# Mutating a minibinder against a PilZ domain protein

The target is a PilZ domain-containing protein from Pseudomonadota.

Target sequence: MSHADHPAYCPPSYPSDRRSAVRSRIHLSVSLITPAGDLHAATLTNISSLGFRIRSEYGVTLGRFLSLDIPQLTRYSGWVAWSYSDEFGLDVANPIPQKVIDHILALAAVKA

Starting binder: MKFSKEELNNIFQDIMMTIDLSLETIVKEMKKEIKEISGEEAEKQIKALEEIQEYIMYYIYKILKNIFRRLQQ

A model of the two together, with the target as the first chain:
């Protein structure tokens, strides 16, 4: 969440080859887990079958491997495919089933 | 027999996880040593080490992603 003075500011767009999946906007508190087991707070801001968009003060670079701990769900793992400012994209090896996406969206709606 | 696209994605993920774990482990041990010997300069040295870690992960990711993209074509 940046300062409120940015109506013209946009994060860099995802690579065009990653835009084939439907994306859903979300706001859900999650944990990032590094391979060595360190935890960092984060917010899930977008989800699709191809991966997650995440905001965190934990700095990441491309290629970092991270697990995402979503409350009451199985962990998801992936790698950082892009990073800009305090947001990054986490790609997954296999498409996330729509039933799982819908469940996460429902979980976030209850917490909102 | 050839690898499916799904199998290549899983192999890529496993390689990236293994490299990141190994490098993170090494960097954490080096940070502990730096903190033990370097008072105020510890933060500067730790930042430099973190920048080196970022460069290594970035270039490994770029190289491997390109190789695996070509294998899937």

All structures and outcomes here come from computed predictions, and no affinity has been measured.

## E24R and Y61L

Binder Glu24 hydrogen-bonds to target Thr34 and forms a salt bridge with target Arg64, while binder Tyr61 rests against target Leu62, Gly63 and Trp79. Mutating both is predicted to be severely damaging. The mutant cannot be placed reliably, so the starting binder remains the working design. Charge repulsion from Arg64 or loss of the aromatic ring could be responsible.

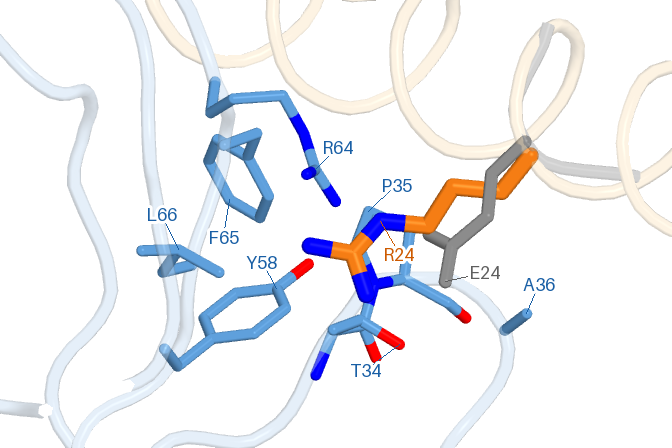
E24R overlaid on the earlier pose near target Thr34, Ala36 and Arg64, with the old side chain gray, the new one orange and target residues blue. The close-ups each come from a single predicted structure, whose polar contacts are dashed; the description keeps to bonds found in a majority of the models.

## E6D and K28R

Binder Glu6 only grazes target Asn94, and binder Lys28 pairs with target Asp38. The mutant scores below the working design and is dropped. Both replacements keep their charges and contacts, although binder Glu24 loses target Thr34 and Ala36, and binder Met57 leaves target Arg64. These indirect changes offer no clear explanation.

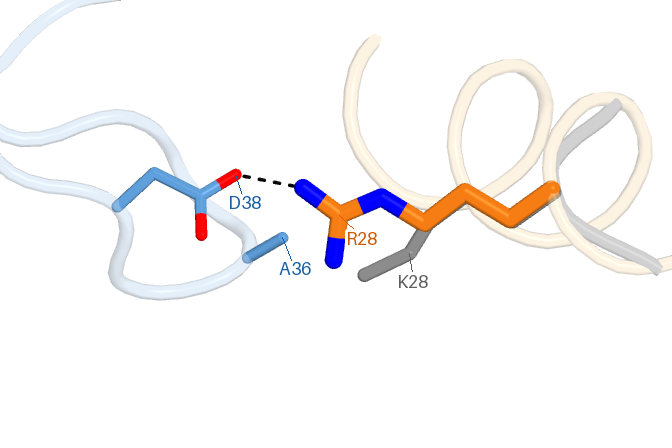
K28R beside target Ala36 and Asp38, with the old binder overlaid on the new pose.

## L21F and E24Y

Binder Leu21 covers target Pro35 and Ala36, one helical turn from Glu24. This pair is predicted to be tolerated, with no gain, and is not kept. Phe21 covers the same residues, while Tyr24 lies against target Arg64 without the former polar bonds. The salt bridge from binder Lys28 also disappears. Either these polar links are dispensable or the new rings compensate.

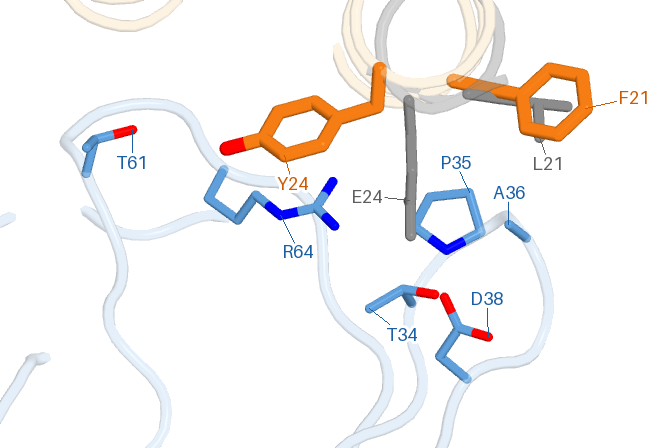
L21F and E24Y near target Pro35, Ala36 and Arg64.

## D20E

Binder Asp20 touches target Pro35, forms a salt bridge with target Arg64 and hydrogen-bonds to the backbone of target Phe65. Lengthening it to glutamate is expected to reduce affinity sharply, and the mutation is discarded. No dependable binding geometry emerges. Since the charge is unchanged, the site probably requires aspartate's shorter reach.

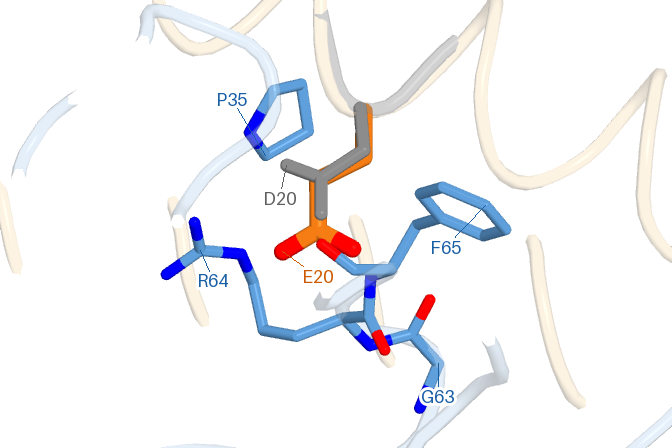
D20E overlaid on the earlier pose near target Pro35, Arg64 and Phe65.

## Q53R

Binder Gln53, on the second helix, has no lasting contact with the target. Arginine here is predicted to improve binding, and this mutant becomes the working design. Binder Met57 shifts from target Arg64 to Gly63. Arg53 itself sits near the like-charged Arg64, which would ordinarily be unfavorable, so the contacts do not explain the gain.

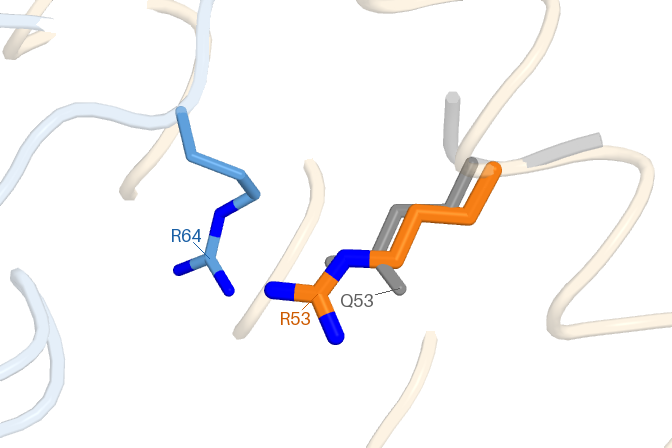
Q53R beside target Arg64.

## K28S and Y58K

These mutations replace binder Lys28, the partner of target Asp38, and binder Tyr58, which leans on target Leu62. Together they are predicted to impair binding and are left behind. Ser28 loses the salt bridge, while Lys58 still reaches Leu62. Binder Met16 and Tyr61 make new contacts with target Trp79, evidently without enough benefit. The lost charge pair may contribute, though the L21F/E24Y mutant lost it with no net cost.

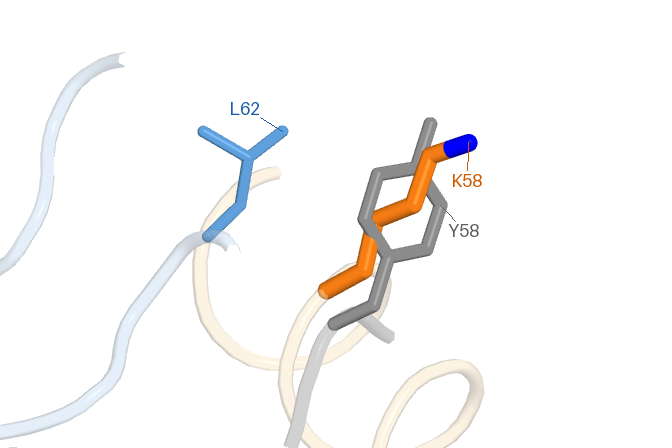
Y58K beside target Leu62.

## L21N and M57L

In the working design, binder Leu21 meets target Pro35 and Ala36, and binder Met57 meets target Gly63. The double mutant scores far below it and is rejected. Asn21 keeps only Pro35, whereas Leu57 adds target Arg64. A polar amide probably suits the nonpolar Pro35–Ala36 patch poorly, but an effect of Leu57 cannot be excluded.

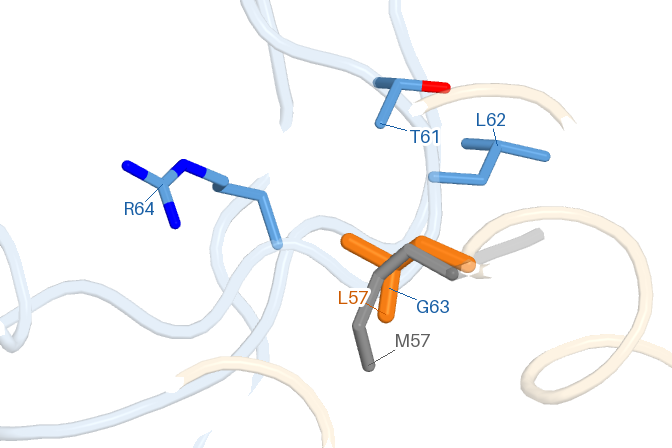
M57L near target Thr61, Leu62, Gly63 and Arg64.

## F12W and D20F

Binder Phe12 lies against target Trp79, and binder Asp20 bonds to target Arg64 and Phe65. Larger aromatic residues at both positions are predicted to be very damaging, so neither is adopted. The binder's placement becomes uncertain. Phenylalanine cannot supply aspartate's polar bonds, which could be reason enough and leaves the effect of Trp12 unknown.

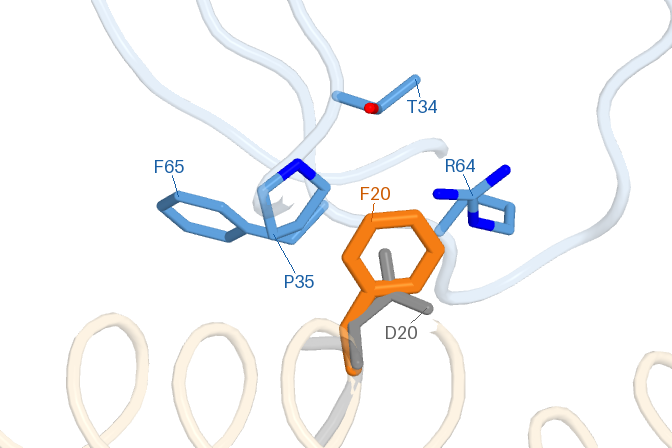
D20F overlaid on the earlier pose near target Pro35, Arg64 and Phe65.

## D20S

Here binder Asp20, with its salt bridge and backbone hydrogen bond, is mutated alone to serine. Predicted affinity falls steeply, and the working design stands. Ser20 touches target Phe65 but makes neither bond. Being small and polar appears insufficient without the carboxylate.

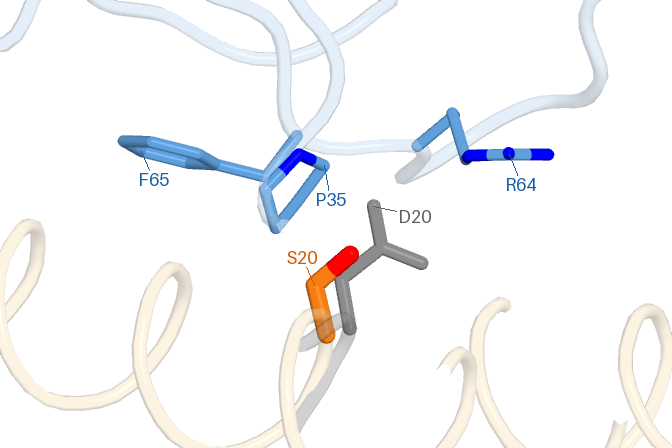
D20S near target Pro35, Arg64 and Phe65.

## Q13S and M17Y

Binder Gln13 contacts target Phe65 and Ala93, and binder Met17 also contacts Phe65. The combination is expected to enhance affinity, and both mutations join Q53R in the working design. Ser13 now touches target Trp79, while Tyr17 spans target Pro35 and Phe65. Aromatic rings often fit well against proline and phenylalanine, and the smaller serine may make room. Neither mutation is tested alone, so the credit belongs to the pair.

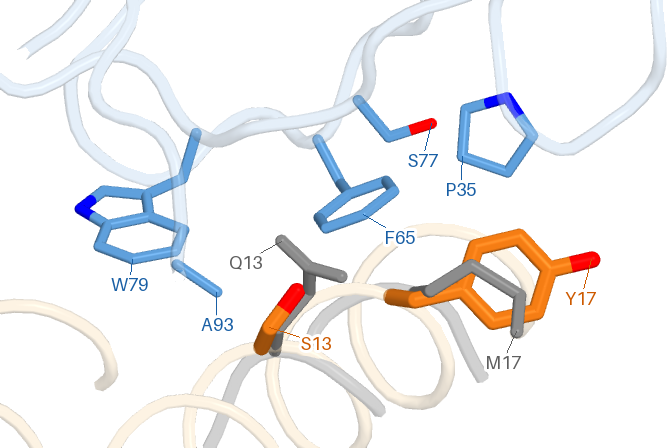
Q13S and M17Y near target Pro35, Phe65, Trp79 and Ala93.

## Y58T and I63K

Binder Tyr58 rests on target Leu62, whereas binder Ile63 makes no steady contact with the target. This pair is predicted to be advantageous and is carried forward. Thr58 keeps the Leu62 contact, so a ring seems unnecessary there, and Lys63 stays off the interface. The contacts reveal neither the source of the gain nor which mutation provides it.

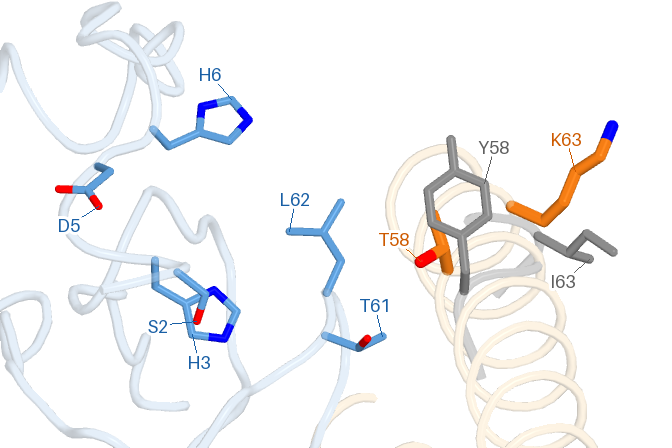
Y58T and I63K, shown with target His3, Asp5, Thr61 and Leu62.

## L21M and Y61R

Binder Leu21 sits on target Pro35 and Ala36, and binder Tyr61 on target Leu62, Gly63 and Trp79. The mutant scores far below the working design, which is retained. Met21 loses Ala36. Arg61 keeps Trp79 but trades Leu62 and Gly63 for target Phe65, and several other binder contacts rearrange. Both mutants that remove Tyr61 fare badly, suggesting that its ring suits this largely nonpolar surface, although each carries a second mutation.

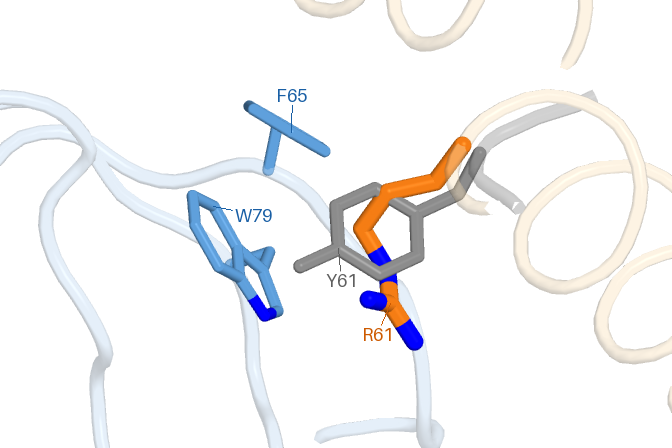
Y61R near target Phe65 and Trp79, with the old binder overlaid on the new pose.

## E6K

This mutation reverses the charge of binder Glu6, which brushes target Asn94. It is predicted to be tolerated, but brings no advantage and is not kept. Lys6 makes the same faint contact, so charge probably matters little here.

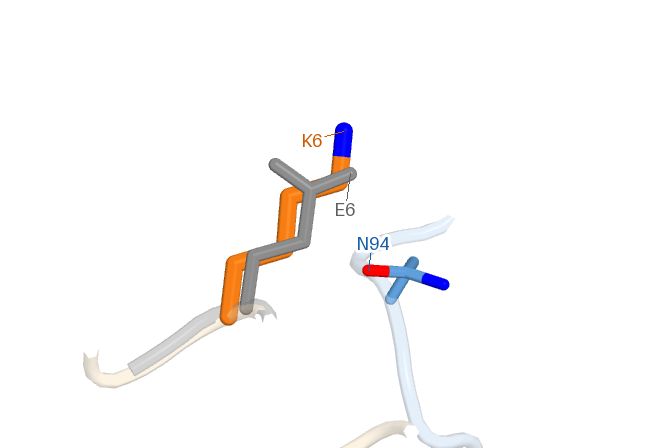
E6K beside target Asn94.

## E6V

Binder Glu6, still on the fringe by target Asn94, now becomes valine. Predicted binding is essentially unchanged, and the glutamate stays. Val6 also just skims Asn94, consistent with a position too peripheral to discriminate much between side chains.

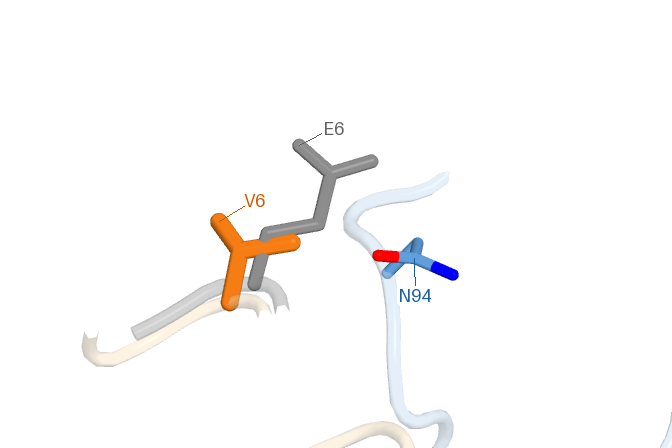
E6V beside target Asn94.

## D20V

Valine replaces binder Asp20, the polar partner of target Arg64 and the Phe65 backbone. The mutation is predicted to impair binding severely and is set aside. No trustworthy complex results. Valine is close to aspartate in size, but it would probably cover those polar groups without bonding to them.

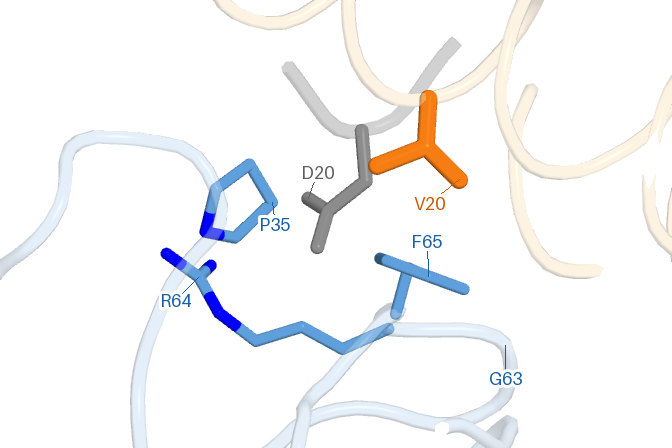
D20V overlaid on the earlier pose near target Pro35, Arg64 and Phe65.

## D20W and R53Y

Binder Asp20 and Arg53 both lie by target Arg64, one bridging to it and the other sharing its charge. A large loss of affinity is expected from mutating them, and both are left as they were. The binder shifts: Trp20 meets target Phe65, Ala93 and Asn94, and Tyr53 also meets Phe65. Losing Asp20 is the likeliest cause, given the single mutants at that position.

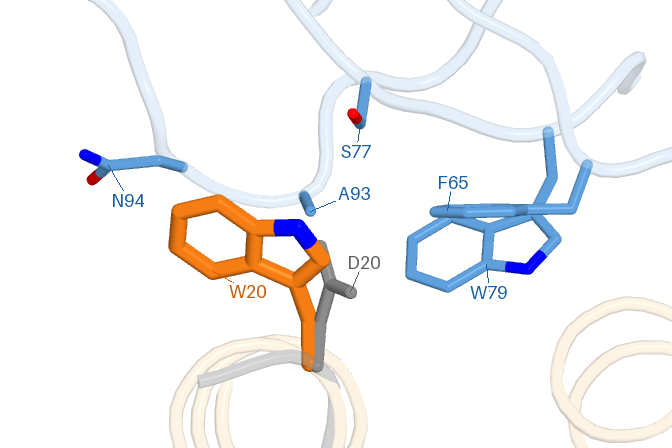
D20W near target Phe65, Ala93 and Asn94, with the old binder overlaid on the new pose.

## E6K and T58I

Binder Glu6 is at the edge of target Asn94, and binder Thr58 touches target Leu62. The mutant scores level with the working design and does not replace it. Lys6 settles against Asn94, and Ile58 reaches target Thr61 as well as Leu62. Extra contact at these positions apparently adds little.

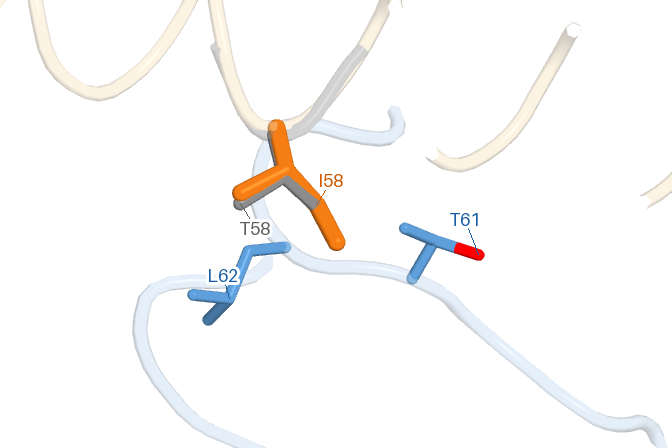
T58I beside target Thr61 and Leu62.

## The final design

The best design carries Q13S, M17Y, Q53R, Y58T and I63K. It scores far above the starting binder, and its interface is predicted with confidence.

Final binder: MKFSKEELNNIFSDIMYTIDLSLETIVKEMKKEIKEISGEEAEKQIKALEEIREYIMTYIYKKLKNIFRRLQQ

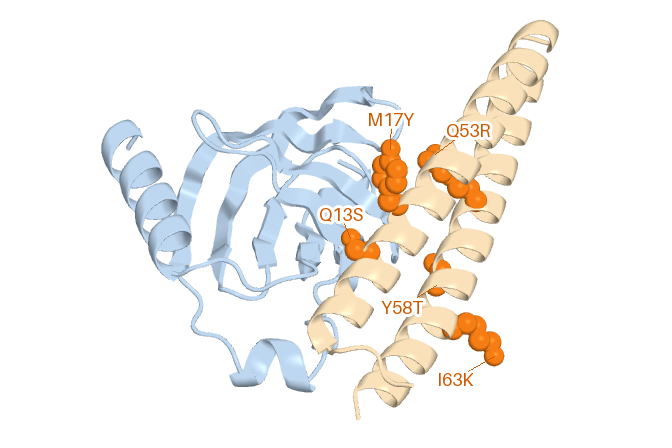
The final complex, with the target pale blue, the binder pale orange and side chains that differ from the start as orange spheres.

## What this target wants from a binder

Above all, the predictions favor aspartate at binder position 20, bonded to target Arg64 and the Phe65 backbone. Longer, uncharged or hydrophobic replacements are best avoided.

Around it, they favor mostly nonpolar coverage: binder Tyr17 over target Pro35 and Phe65, paired with a small Ser13, and binder Tyr61 over target Leu62, Gly63 and Trp79. At binder position 21, leucine or perhaps phenylalanine suits target Pro35 and Ala36. Mutants with asparagine or methionine at 21, or leucine or arginine at 61, fare poorly, though this evidence comes from double mutants.

Binder Phe12 against target Trp79 and the hydrogen bonds from binder Asn9 and Asn10 to target Ala93 and Asn94 persist, but are never tested alone. Binder Glu24 and Lys28 supply salt bridges that may be replaceable. Binder Arg53 and the Thr58–Lys63 combination are favored for reasons the contacts leave open, while position 6 accepts either charge or valine.